Fitting a helical minibinder to a bacterial HEPN domain

The site on this HEPN domain-containing protein poses a mixed chemical problem. Aromatic side chains lie among lysines, arginines and carboxylates, so a binder must cover nonpolar surface while meeting charges of both signs. The starting design, a 73-residue minibinder, approaches it with its second and third helices.

Target sequence: MKNKDFEDCLKRQKLVKFTTAKKLTQKELKTAKEDLKTARESLRRGQDKWATIQAYYAMFHTARALLYSEGYREKSHYCLIVAMRAVFVEQGMLDVQLVEAFQTAKVLRENADYENEFSRASARELVDKAGKFLASAQEILGNLHEWSE

Starting binder: MDPEEIIRKFAKLNPEDQDYFLDVFEMYKIKYFIYRQLVERSEGSGEGSEELEALKDYLESIHQELLEVLEEN

All structures and changes in binding described here are computed, and none is measured. Each trial makes several substitutions together in the reference, the best design so far, so an outcome belongs to the whole set. Substitutions always name binder residues.

Are E16D, V24E and E72R together favourable or unfavourable for binding? Unfavourable, by prediction. The shorter D16 keeps its salt bridge to target R12 but loses the hydrogen bond to target S76. Binder E24 hydrogen-bonds to target H77 but sits near the acidic target E74, and R72 faces target K14 and K75, which the glutamate paired with. These like charges probably contribute to the loss.

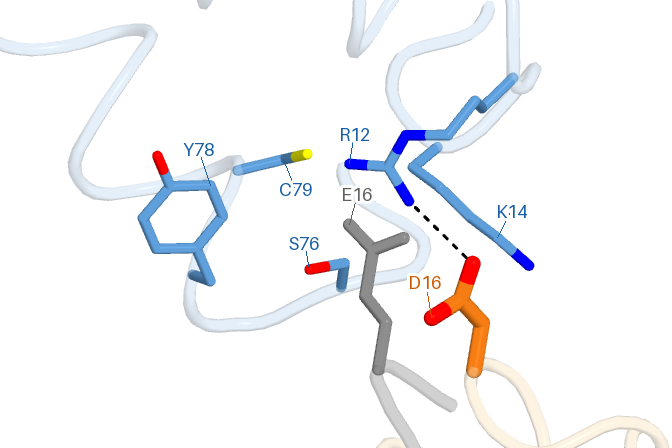
E16D near target R12, K14 and S76, with the old side chain gray, the new one orange and target residues blue. Each close-up shows one of several predicted models, with close polar atoms joined by dashes; some don't hold up in repeat predictions, and the text doesn't count them.

Do D19N, Y58R and E65K give better affinity than the reference has? No, predicted affinity is far poorer, and no reliable pose emerges. The substitutions remove acids that paired with target K106 and R64, along with a ring that rested on target T31 and H61. Adding positive charge opposite so many basic residues is a plausible cause.

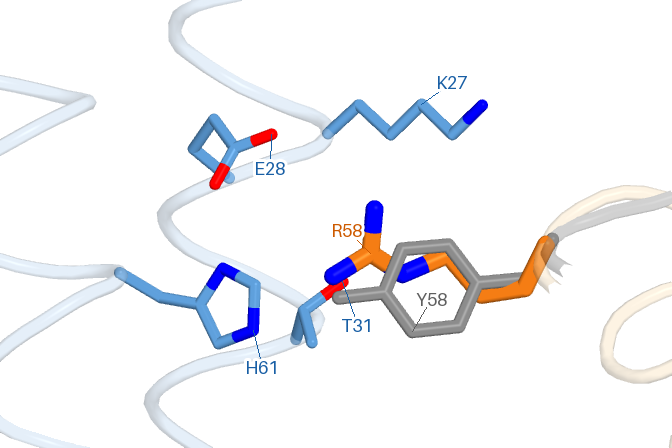
Y58R laid onto the earlier pose, near target K27, T31 and H61.

How do E16K, K29H and E72D change binding? They are predicted to erode it severely, leaving the binder's placement uncertain. Binder K29 had no stable contact, while E72D keeps the charge facing target K14 and K75 but shortens its reach. E16K is the likeliest culprit, since it reverses the charge that paired with target R12.

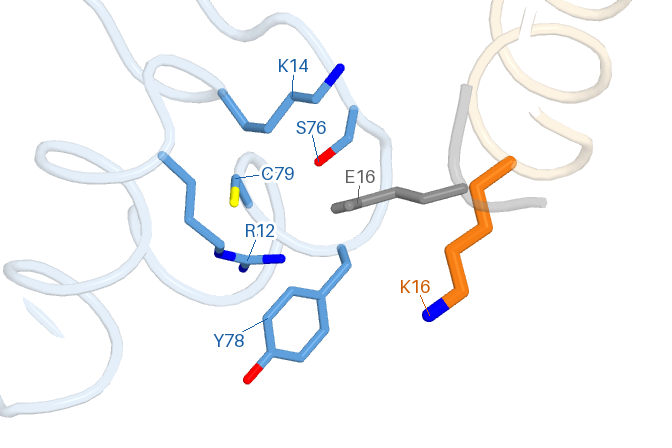
E16K near target R12, K14 and S76.

True or false: do I30F, Y32K and I34E strengthen binding? True, modelled binding improves, and this design becomes the reference. Binder I30 lay against target W50 and Y57; the broader F30 covers target I53, Q54 and Y57. Binder E34 adds a hydrogen bond to target Q54, despite the nearby target D35, while K32 stays out of contact. The ring and the hydrogen bond are both plausible gains. Binder D23 also takes over the salt bridge to target K106 from D19.

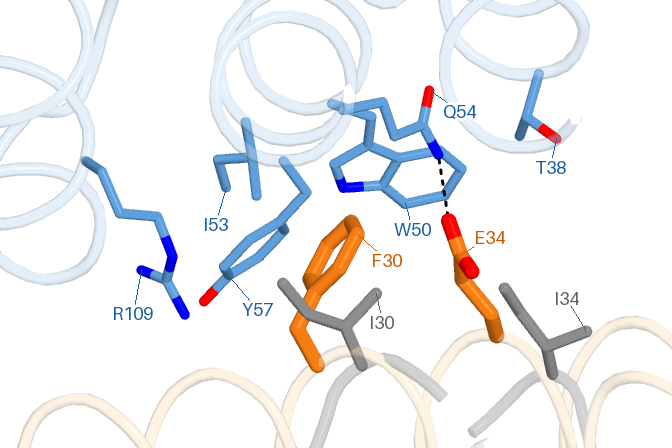
I30F and I34E near target W50, I53, Q54 and Y57.

Is the set E16W, D23Y and F30V favourable or unfavourable? It is predicted to be strongly unfavourable, with no dependable pose. The binder gives up salt bridges to target R12 and K106, and a small valine replaces the ring on target I53, Q54 and Y57. Without a pose, the new aromatic residues cannot be judged individually.

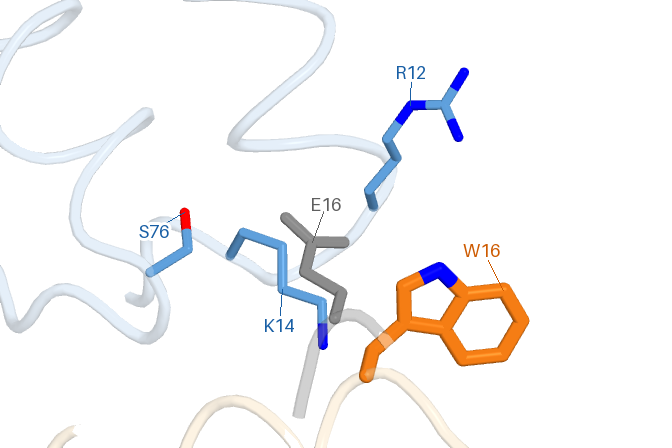
E16W near target R12, K14 and S76.

Do E16D, E26M and E65Q raise affinity above that of the reference? No, computed affinity falls sharply and the pose shifts. Binder D16 loses hold of target R12, and M26 trades a salt bridge to target R109 for packing on target Y57. Binder Q65 hydrogen-bonds to target R64 and Y68, but cannot form the glutamate's salt bridges to target R64 and R73. Losing several charge pairs together may unsettle the binder.

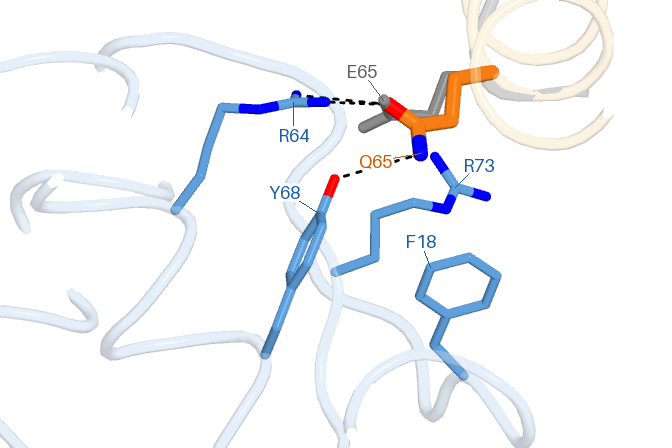
E65Q near target R64, Y68 and R73, with the old binder laid onto the new pose.

What do R41K, E65D and E68N do to binding? They erode it greatly in the model, conservative though they look. Binder K41 remains near the like charge of target R45. The shorter D65 pairs with target R64 alone, and the neutral N68 only grazes target R73. That arginine thus loses its acidic partners, which may account for the drop.

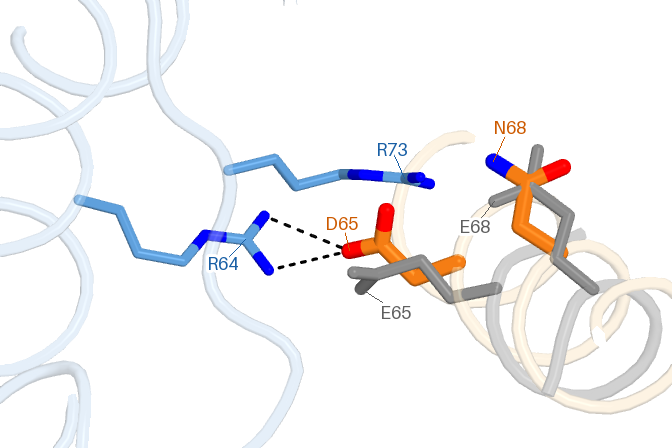
E65D and E68N near target R64 and R73.

Is it true that M27V, F30M and E65P strengthen binding? False; predicted binding gets much weaker, and the binder moves. Binder V27 still packs on target Y57 and F60, but M30 retains only target Y57 from the patch that phenylalanine covered. Proline at 65 abandons the salt bridges to target R64 and R73 and, lacking a backbone NH, may also distort the third helix.

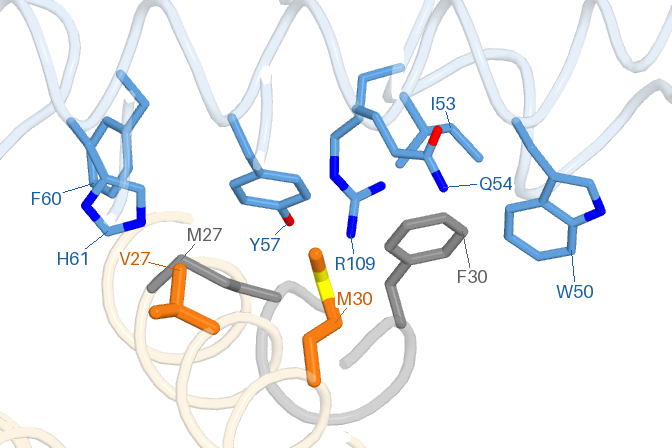
M27V and F30M near target I53, Q54, Y57 and F60.

Are D23Q, E26R and F30M favourable or unfavourable? Very unfavourable, according to the prediction. Binder Q23 gives up the salt bridge to target K106 but settles against target Y56, F60 and H77. Binder R26 brings positive charge to target R109, formerly a salt-bridge partner, and M30 again covers less than phenylalanine. Repulsion and lost packing probably outweigh anything Q23 gains.

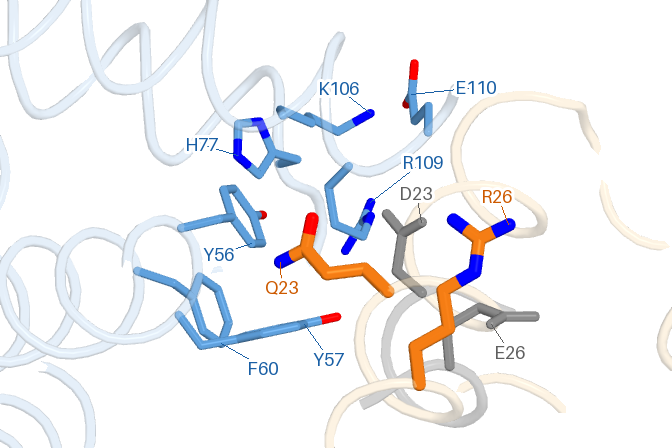
D23Q and E26R near target Y56, F60, H77 and R109.

Does a binder carrying E16S, M27D and E65Q have better affinity than the reference? No, its expected affinity is far poorer, and it finds no convincing pose. The charges pairing with target R12, R64 and R73 are gone. In addition, a carboxylate replaces the methionine that lay on target Y57 and F60, where shedding its water would probably be costly.

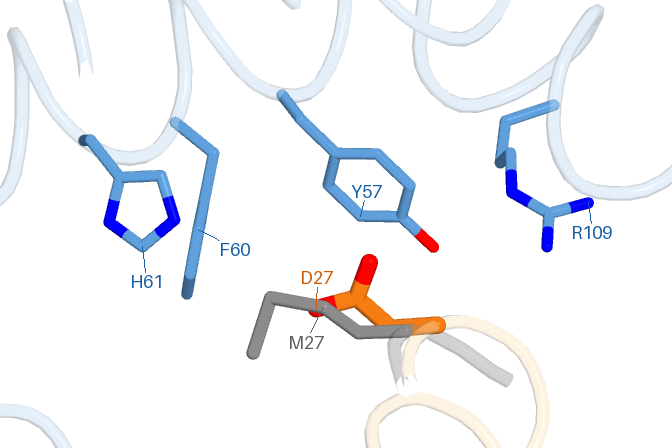
M27D laid onto the earlier pose, near target Y57, F60 and H61.

How does binding respond to E26G, E65M and E72I? The model has it weakening. Binder G26 loses the salt bridge to target R109, M65 merely packs against target R64, and I72 lets go of target K75. Nonpolar side chains seem poor replacements for acids at these basic residues, and glycine may loosen the second helix.

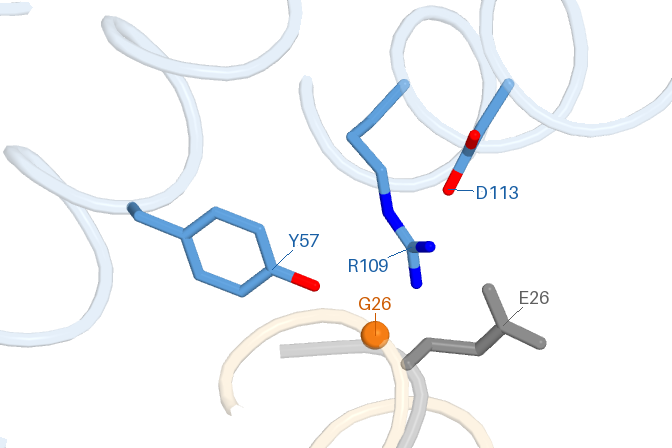
E26G near target Y57, R109 and D113.

True or false: do K31S, F33K and Y58H tighten binding? False; computed binding is much weaker, in an altered pose. Binder S31 loses the salt bridge to target D35, and K33 leaves target W50, on which the phenylalanine rested. Binder H58 lies against target L24, whereas tyrosine met target T31, D35 and H61. Neighbouring anchors disappear together, which may let the binder slide.

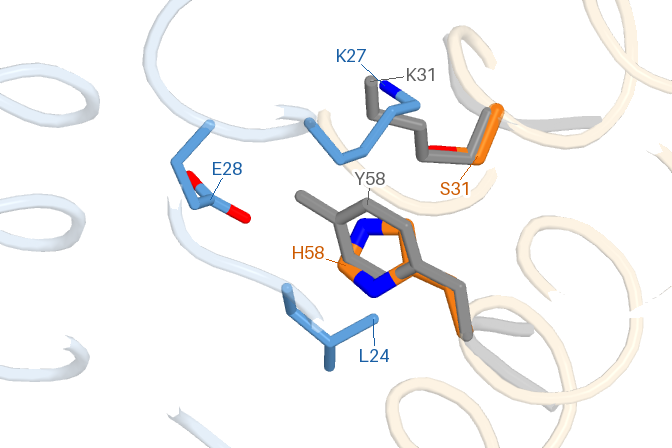
Y58H and K31S near target L24, K27 and E28, with the old binder laid onto the new pose.

Is the combination G48A, Y58Q and E68D favourable or unfavourable? Neither; the prediction looks neutral, and the reference stays. Binder A48 sits in a loop without lasting target contact. Binder Q58 keeps the packing on target T31 and hydrogen-bonds to target E34 in place of target D35 and H61. The shorter D68 loses its salt bridge to target R73, perhaps tolerably because binder E65 is still there.

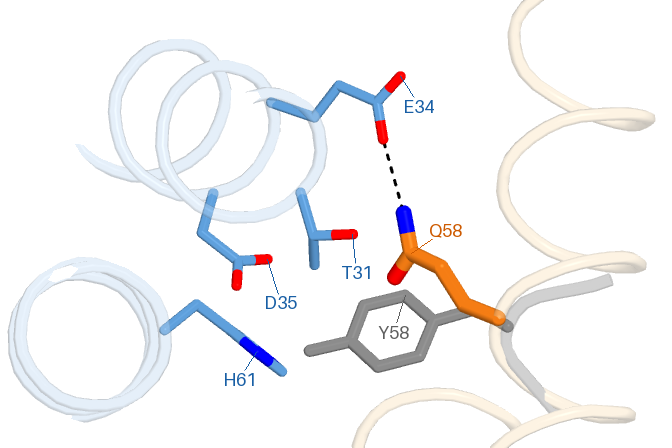
Y58Q near target T31, E34, D35 and H61.

Do D23F, E51R and Y58Q give better affinity than the reference has? Yes, predicted affinity is better, and all three are carried forward. Binder F23 exchanges a salt bridge to target K106, uncomfortably near target E110, for packing on target Y56, F60 and H77. Position 51 had no stable contact, but arginine pairs with target E34 and hydrogen-bonds to target T38. Binder Q58 behaves as in the preceding neutral trial, suggesting that the gain comes from F23, R51 or both.

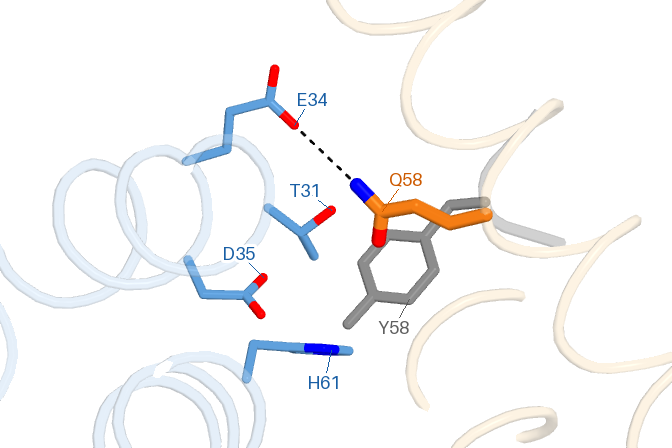
Y58Q beside target T31, E34, D35 and H61.

What effect do K31H, R41L and E72Q have on binding? They are expected to erode it badly. Binder H31 packs on target Y57 but forfeits the salt bridge to target D35, and Q72 only brushes target K75, the glutamate's partner. Binder L41 removes a like charge near target R45 and touches nothing steadily. The lost salt bridges probably outweigh that relief.

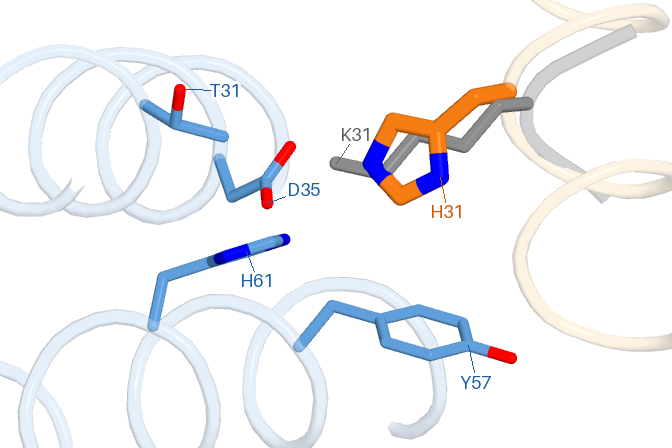
K31H near target D35, Y57 and H61.

Is it true that V24F, E26Q and A54S strengthen binding? True, binding improves in the model, giving a new reference. Binder F24 reaches target F60, which valine did not, and binder Y20 now packs there too. Binder Q26 loses the salt bridge to target R109 but keeps packing and a backbone hydrogen bond there, without an acid beside target D113. Binder S54 turns a glancing contact with target E34 into a hydrogen bond. Any of these could contribute.

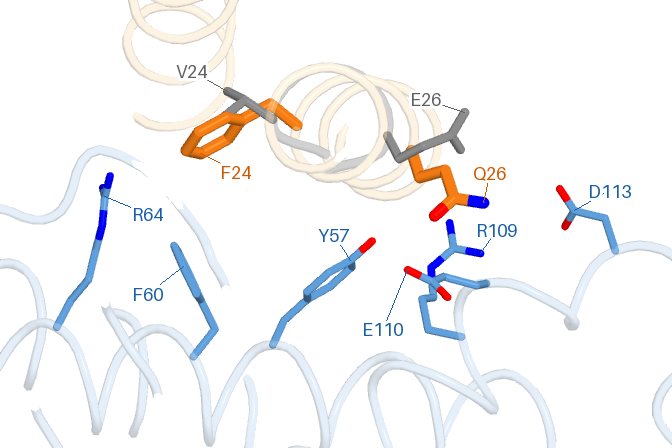
E26Q and V24F near target F60, R109 and D113.

Are D19E, L38A and E65D favourable or unfavourable? Neither; modelled binding is about level, so they are not kept. Binder E19 pairs with target K106 as aspartate did, and position 38 remains out of contact. Here D65 holds both target R64 and R73, so its shorter length need not be harmful when those pairings survive.

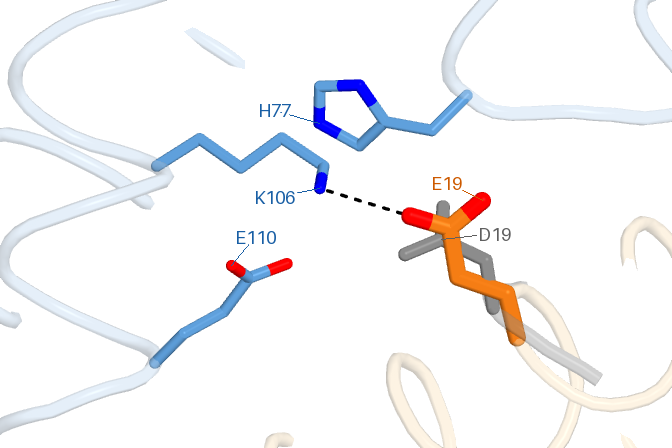
D19E near target H77, K106 and E110.

Do E16D, F23D and Q26E improve on the affinity of the reference? No, computed affinity is poorer. Binder D16 loses target R12 and S76. Binder D23 keeps only target Y56 from the aromatic cluster that phenylalanine touched, while E26 regains the salt bridge to target R109 along with the like charge of target D113. This fits a preference for F23 and Q26, though the loss at 16 confounds the comparison.

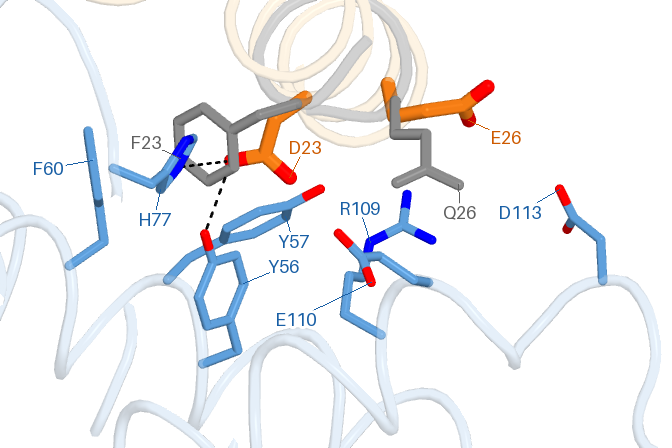
F23D and Q26E near target Y56, F60, H77, R109 and D113.

How do E16D, E34I and E65K alter binding? They are predicted to erode it. Binder D16 again loses target R12 and S76, and I34 exchanges the hydrogen bond to target Q54 for packing on target W50. Binder K65 replaces salt bridges to target R64 and R73 with a like charge near the latter, a probable source of repulsion.

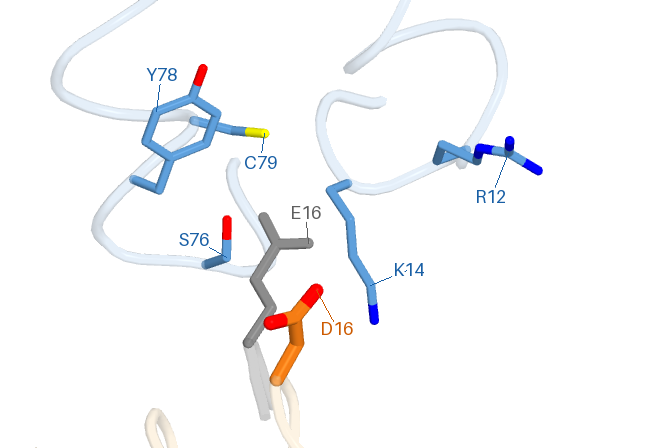
E16D beside target R12, K14 and S76.

The best design overall is the reference reached with V24F, E26Q and A54S, which also inherits D23F, I30F, Y32K, I34E, E51R and Y58Q. Its interface is modelled with confidence, and its predicted binding is far better than at the start.

Final binder: MDPEEIIRKFAKLNPEDQDYFLFFFQMYKFKKFEYRQLVERSEGSGEGSERLESLKDQLESIHQELLEVLEEN

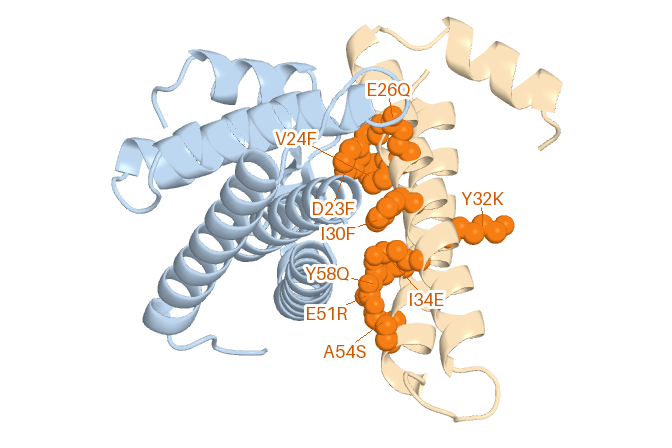
The final complex, with the target pale blue, the binder pale orange and side chains that differ from the start as orange spheres.

The predictions favour a nonpolar centre on the binder's second helix. Y20, F23, F24 and M27 gather around target F60, while F30 covers target I53, Q54 and Y57, and F33 rests on target W50. Around this centre, they favour charges matched to the local surface: glutamate at binder 16 for target R12, an acid at 19 for target K106, and acids at 65, 68 and 72 for target R64, R73, K14 and K75. The acidic patch of target E34 and D35 suits binder K31, R51 and S54. A neutral glutamine suits position 26, between target R109 and D113.

The predictions disfavour shortening or replacing binder E16, putting positive charge at 26, 65 or 72, removing the lysine at 31, placing an acid at 27, and giving up the ring at 30. Because substitutions always came in groups, these preferences are inferences from the combined outcomes and contacts.